# Substitutions in a minibinder against a Paenibacillus M10 peptidase

The target was a peptidase M10 metallopeptidase domain-containing protein from Paenibacillus.

Target sequence, possibly a single domain: MAQKEALKLHLKILEQPRIPINEMVEAMKKVYATADIQVDVVLTEPLLMDLDVGRCVKGETTQEQDKLFSNRNNVKDNELAIYFVRSTIPPYNGCAAHPSGRPGAVVTRVASVWTLGHEIGHVLGLSHVNDLDRLMTGGGTHNITNPPPDLVWPEIETIRQSPYTLPTNP

Starting binder sequence: MSEEEELEKKYEEFFKKYKKELEELVKKYPHPEELFKEFIKLFLKFFPNPSYADKAENALAYFFFYYDRENK

Co-folded model of the target and the binder:
């Protein structure tokens, strides 16, 4: 097993999701611990904006997303900003599309307990898989079977090569 | 009409037919994990093709999108 690494998250709350955020964080910690990846919440803060995020398209961002993701005060370049919002239009559980140089994701009010970890998986370079036992299932994270869902070795290798998984101790 | 718009219209038919049942589920199951277990049963009763199971999460997101706006 390689050196333990960490993800540094800043949580910015426009709307509280129906599932408490601490449950989503603990669920993510459980999954990512199987890859020897520590999840550190650096800061949680309100963000007073009234917007719904536009269409979630890989490789593109809307004006709403560009405005949202400009809110990176005190977020280092190698840290992630996660925005908890009311909705996307059309509505999804989350969206990992983000402007270049502003890594992060959106999690909506309807998110499952696994959505946070799932969207961050996309930010770290993972793609959907056809398996409901896995975090990156394309079949909907509410449908996940045998929780906690799995990360497998090729996914773990991809995650550890990400610039956002940081060494914990030299 | 895009596939997404066609799918949304099908979800709206489901929401209209089962409006009372869905409202009761939201009240009975405040935690979305518990709610989803019951939601998908009702959803697949309306959409009996098993391929619709992958769409159930999306349908729940649309349901709450409308529900939250109607009840503010």
């Amino acid at each position: 097993m390689a050196q333990k690494e960490a993800l540094k998250l800043h949580l910015k709350i426009l709307e509280q999701p129906r599932i408490p955020i601490n449950e989503m964080v603990e669920a993510m910690k459980k999954v990512y611990a199987t890859a020897d990846i520590q999840v550190d919440v650096v800061l949680t803060e309100p963000l007073l904006m009234d917007l719904d995020v536009g269409r979630c398209v890989k490789g593109e961002t809307t004006q709403e997303q560009d405005k949202l993701f400009s809110n990176r005060n005190n977020v280092k370049d190698n840290e992630l900003a996660i925005y908890f919002v009311r909705s996307t239009i059309p509505p999804y559980n989350g969206c990992a599309a983000h402007p270049s140089g502003r890594p992060g994701a959106v999690v909506t009010r309807v998110a499952s307990v696994w959505t946070l970890g799932h969207e961050i998986g996309h930010v770290l370079g993972l793609s959907h898989v056809n398996d409901l036992d896995r975090l990156m299932t394309g079949g909907g994270t509410h449908n996940i079977t045998n929780p906690p869902p799995d990360l497998v070795w090729p996914e773990i290798e991809t995650i550890r090569q990400s610039p956002y998984t940081l060494p914990t101790n030299p | 009409m895009s596939e997404e718009e066609e799918l949304e219209k099908k979800y709206e038919e489901f929401f209209k037919k089962y409006k009372k049942e869905l409202e009761e589920l939201v009240k009975k199951y405040p935690h979305p994990e518990e709610l989803f277990k019951e939601f998908i049963k009702l959803f697949l009763k309306f959409f009996p093709n098993p391929s619709y199971a992958d769409k159930a999460e999306n349908a729940l997101a649309y349901f709450f999108f409308y529900y939250d706006r109607e009840n503010k």

All structures and outcomes below were computed predictions, not laboratory measurements.

1. The starting binder, the first template, received P32->A, E57->D and F65->Y. P32 lay against target R18 and I19, E57 hydrogen-bonded to target N93, T141 and the H142 backbone, and F65 covered target S87, I89 and P91. Predicted affinity decreased sharply, and the template was kept. The mutant could not be placed reliably on the target, so its contacts offered no explanation.

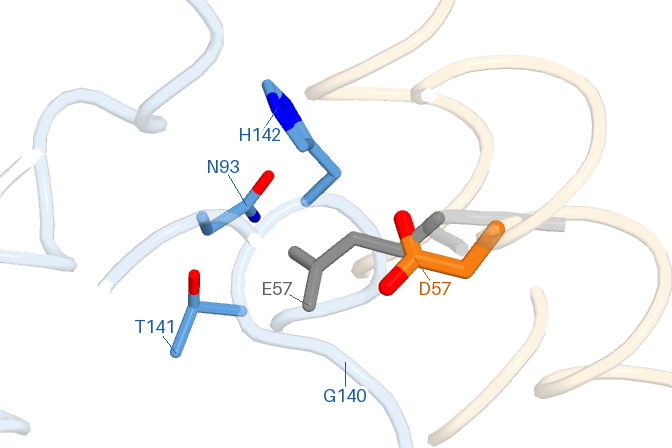
E57->D overlaid on the template's pose near target N93, T141 and H142, with the old side chain gray, the new one orange and target residues blue. In every panel, a dashed line is a polar contact in that particular model; the text goes by what most predictions agree on, which may be fewer bonds.

2. The next mutant combined P32->A, E33->D and I40->K in the binder's second helix. P32 touched target R18 and I19, E33 rested on target V113, and I40 only grazed target N143. A large increase in predicted affinity made this the new template. A32 retained I19, D33 met I19, S112 and V113 and hydrogen-bonded to target H142, and K40 hydrogen-bonded to N143. Binder V26, Y29 and P30 gained backbone hydrogen bonds to R18, although binder E4 lost its salt bridge to target R55. The added polar contacts probably outweighed the losses, but no substitution could be credited alone.

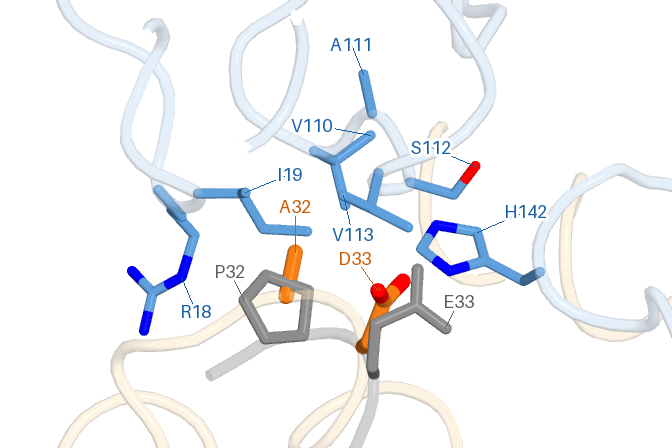
E33->D and P32->A beside target R18, I19, S112, V113 and H142.

3. Two binder carboxylates were replaced in D33->N and E57->H. D33 had hydrogen-bonded to target H142, and E57 to target N93 and the T141 and H142 backbone. Predicted affinity decreased greatly, and neither change was retained. N33 merely brushed target I19, while H57 lay against target G140 and H142 without the former hydrogen bonds. Because asparagine is about the size of aspartate, the lost contacts at position 33 suggested that shape alone was insufficient there.

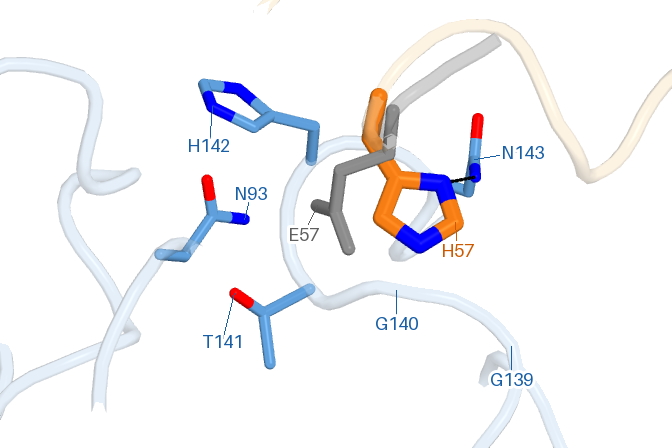
E57->H among target N93, G140, T141 and H142.

4. The substitutions K40->L, A61->R and K72->G were made together. K40 hydrogen-bonded to target N143, A61 sat against target P91 and Y92, and K72 lay near the similarly charged target R86. The mutant was discarded after a steep decrease in predicted affinity. No dependable binding arrangement emerged. Arginine may have been too bulky for the space alanine occupied, and leucine could not supply lysine's side-chain hydrogen bond.

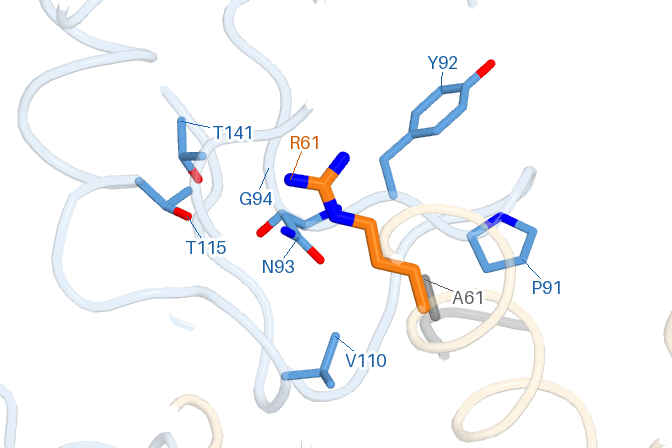
A61->R overlaid on the template's pose near target P91, Y92 and N93.

5. Another mutant carried F36->L, K40->Y and R69->Y. In the template, F36 leaned on target H142 and N143, K40 bonded to N143, and R69 had only glancing contact with target V53 and I89. Predicted affinity decreased markedly, so the template stood. The mutant's placement was uncertain, but changing two neighbours of N143 at once may have disturbed that patch.

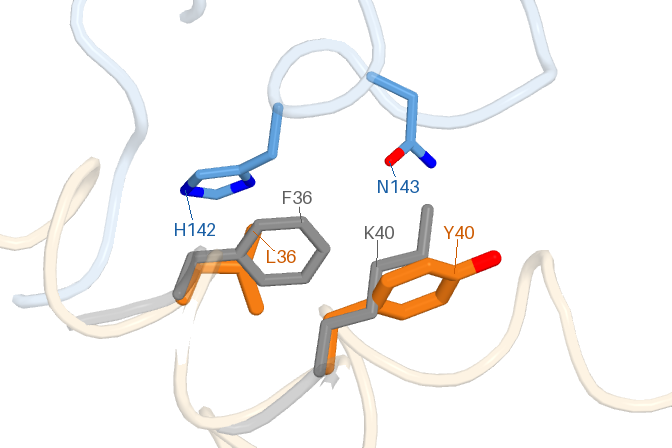
F36->L and K40->Y beside target H142 and N143.

6. The template next received D33->S, L35->Y and Y62->F. D33 bonded to target H142, L35 scarcely reached target R18, and Y62 touched target P91. The result was a large decrease in predicted affinity, and the changes were dropped. Without a trustworthy model of the complex, loss of the D33 carboxylate was a plausible cause that could not be separated from the others.

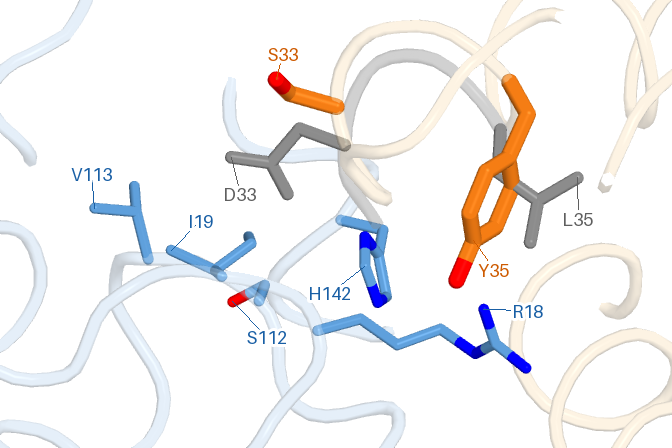
D33->S and L35->Y with target R18, I19, V113 and H142.

7. In the binder's third helix, D54->L was paired with E57->D. D54 had no consistent partner, whereas E57 bonded to target N93 and the T141 and H142 backbone. Predicted affinity increased, and this mutant became the template. L54 settled against target L132 and N143, with a backbone hydrogen bond to the latter. D57 kept the bonds to N93 and H142 but not T141, and binder L60 gained contact with H142. New nonpolar contact at position 54 was a likely contributor, though it was not tested alone. E57->D, also present in mutant 1, was evidently acceptable in this setting.

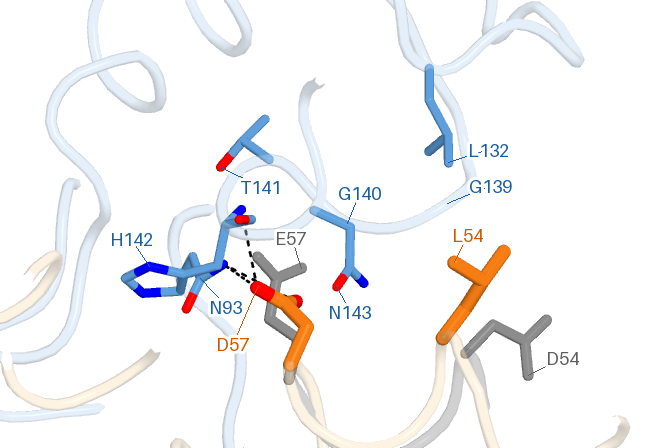
E57->D and D54->L with target N93, L132, H142 and N143.

8. L60->F enlarged a side chain touching target V110 and H142, while F65->A shortened one touching target I89 and P91. Predicted affinity was essentially unchanged, and the template was retained. F60 kept both partners, but A65 reached only P91. Binder D68 gained a salt bridge to target R86 as binder R69 lost one to target D52. Either both positions were tolerant or the gains and losses cancelled.

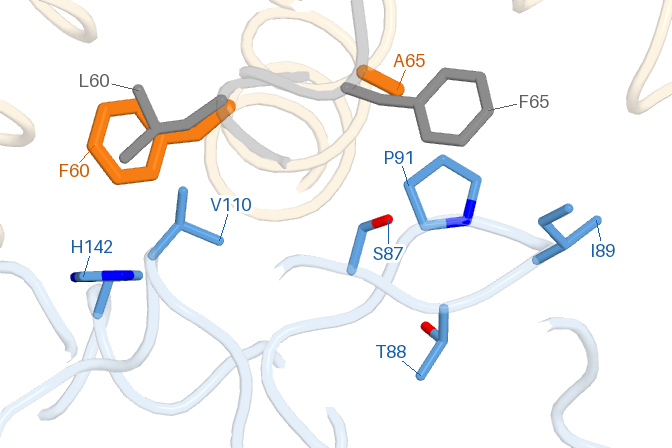
F65->A and L60->F near target I89, P91, V110 and H142.

9. V26->Y, H31->F and D33->M altered the region around the binder's first interhelical loop. V26 made a backbone hydrogen bond to target R18, H31 bonded to target E23, and D33 bonded to target H142 and the V113 backbone. Predicted affinity showed a large decrease, leaving the template in place. The complex could not be modelled with confidence. Neither phenylalanine nor methionine could reproduce the original side-chain hydrogen bonds, which may have accounted for the loss.

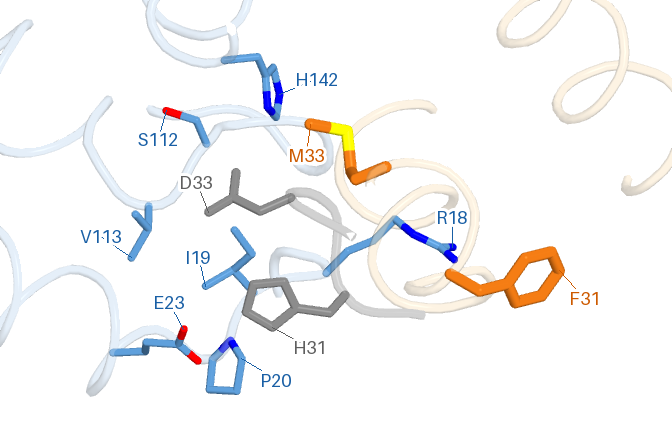
D33->M and H31->F overlaid on the template's pose near target I19, E23, V113 and H142.

10. The third helix received L54->H, F65->L and D68->R. L54 contacted target L132 and N143, F65 contacted target I89 and P91, and D68 formed a salt bridge with target R109 beside target R86. Predicted affinity decreased steeply, and the mutant was set aside. It had no well-defined position on the target. A positive charge facing two arginines was a likely liability, as was a more polar residue beside L132.

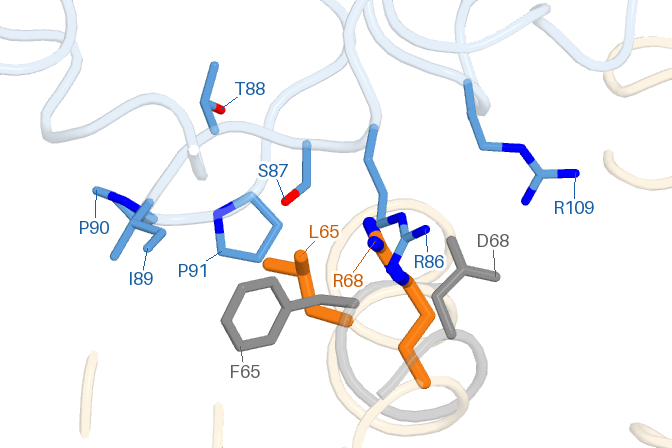
F65->L and D68->R overlaid on the template's pose near target R86, I89, P91 and R109.

11. D33->R was combined with L60->Y. D33 fitted against target I19, S112 and V113, and both old residues contacted target H142, with L60 also touching target V110. A large decrease in predicted affinity ruled out the pair, and no reliable complex was obtained. Since mutant 8 had accommodated an aromatic ring at position 60, suspicion fell more on the long, positive R33, although the tyrosine hydroxyl could also have interfered.

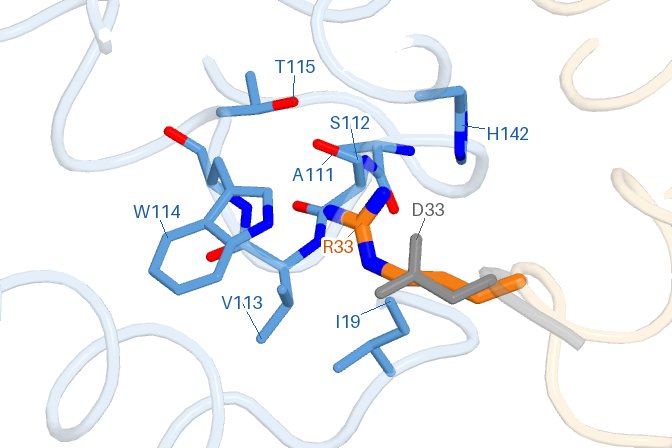
D33->R overlaid on the template's pose near target I19, S112, V113 and H142.

12. This mutant contained A32->Q, F36->L and D68->E. A32 touched target I19, F36 touched target H142 and N143, and D68 paired with target R109. Predicted affinity stayed about level, and the template did not change. Q32 added a hydrogen bond to target R18 and contact with target V110, L36 kept only H142, and E68 preserved the salt bridge. Binder V26 lost its bond to R18, and binder D33 its contact with I19, so the gains may simply have offset the losses.

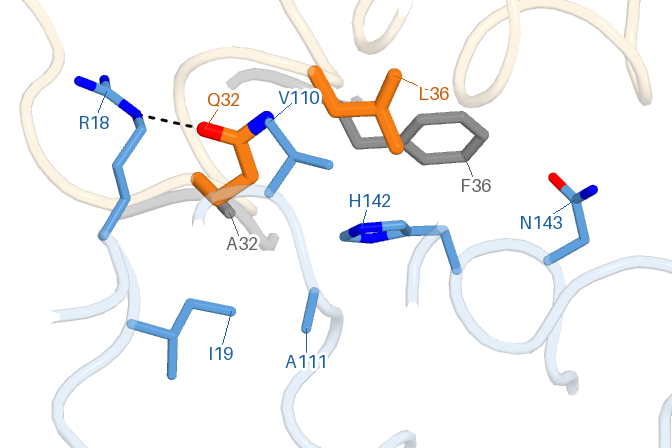
A32->Q and F36->L with target R18, I19, V110, H142 and N143.

13. Three binder aspartates were exchanged in D33->Y, D57->E and D68->Y. D33 bonded to target V113 and H142, D57 to target N93 and H142, and D68 to target R109. Predicted affinity decreased greatly, and none was carried forward. The binding geometry was unresolved. Glutamate had served at position 57 in earlier templates, so replacing the other two carboxylates with bulky rings seemed the likelier cause.

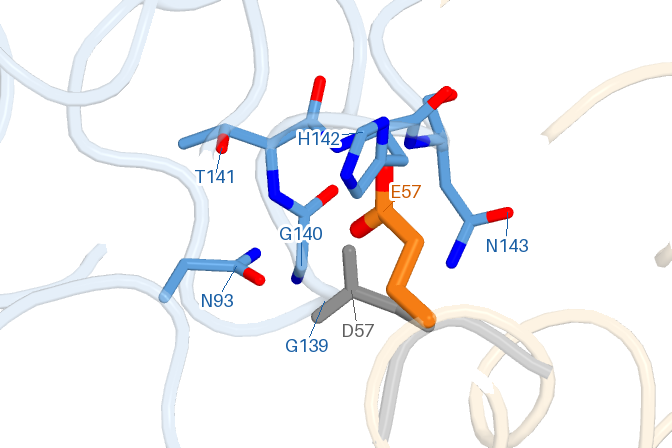
D57->E overlaid on the template's pose near target N93, G140, T141 and H142.

14. D33->L was tested with D68->E. D33 hydrogen-bonded to target H142 and the V113 backbone, while D68 met target R86 and R109. Predicted affinity decreased, and the template was kept. E68 maintained both partners, but L33 made only faint contact with target I19, and binder F36 lost target N143. Because E68 had also appeared in the neutral mutant 12, the missing hydrogen bonds at position 33 were the more probable explanation.

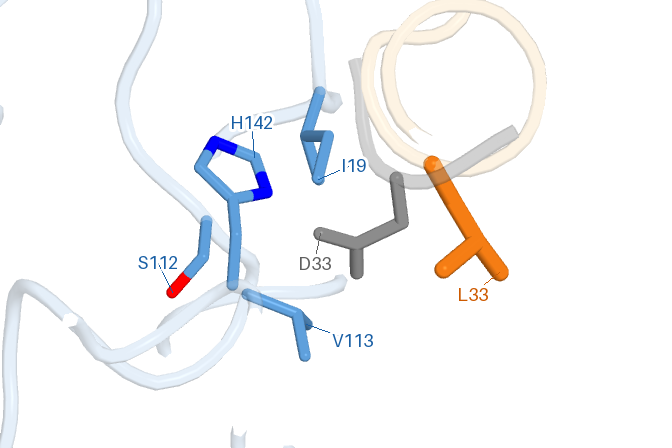
D33->L beside target I19, S112, V113 and H142.

15. H31->K and D33->H changed two residues that both touched target I19. H31 also hydrogen-bonded to target E23, and D33 to target V113 and H142. There was a large decrease in predicted affinity, and the mutant was not adopted. K31 formed a salt bridge with E23, but H33 hardly reached I19, and binder V26 and Y29 lost their backbone bonds to target R18. The new charge pair apparently could not replace the surrounding hydrogen-bond network.

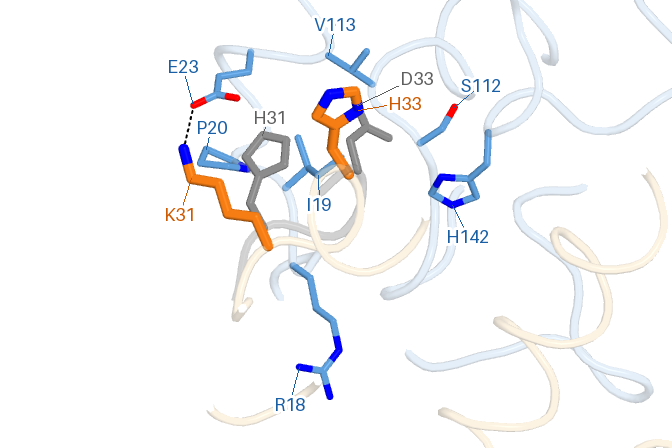
H31->K and D33->H with target R18, I19, E23, V113 and H142.

The best design overall was mutant 7, which carried P32->A, E33->D, I40->K, D54->L and E57->D. Its interface was modelled with confidence, and its predicted affinity was far above that of the starting binder.

Final binder sequence: MSEEEELEKKYEEFFKKYKKELEELVKKYPHADELFKEFKKLFLKFFPNPSYALKADNALAYFFFYYDRENK

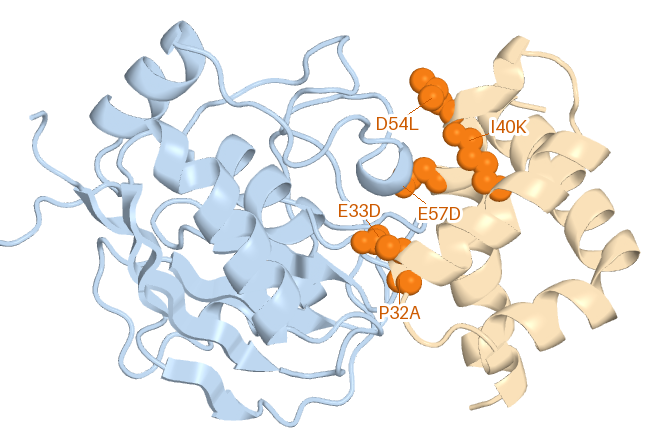
The whole final complex, with the target pale blue, the binder pale orange and side chains that differ from the start shown as orange spheres.

The predictions favored a binder that surrounded target H142 and N143. Aspartate was preferred at binder position 33, where its short, acidic side chain could bond to H142 and the target V113 backbone. Every mutant that replaced it had lower predicted affinity, although each also carried other substitutions. The favored arrangement included a carboxylate at binder 57 facing target N93, a hydrogen-bond donor at 40 facing N143, leucine at 54 against target L132, and nonpolar side chains at 36 and 60 against H142.

On one flank, the predictions favored binder H31 beside target E23 and a backbone at positions 26, 29 and 30 able to engage target R18. On the other, they favored a small residue at binder 61 against target P91 and Y92, and an acid at 68 opposite target R109. Binder positions 32, 36, 60 and 65 accepted changes of size in some combinations. The choices to avoid, as far as combined substitutions could show, were neutral or positive residues at 33 and 68, arginine at 61, and bulky nonpolar or aromatic replacements for the hydrogen-bonding residues at 31 and 40.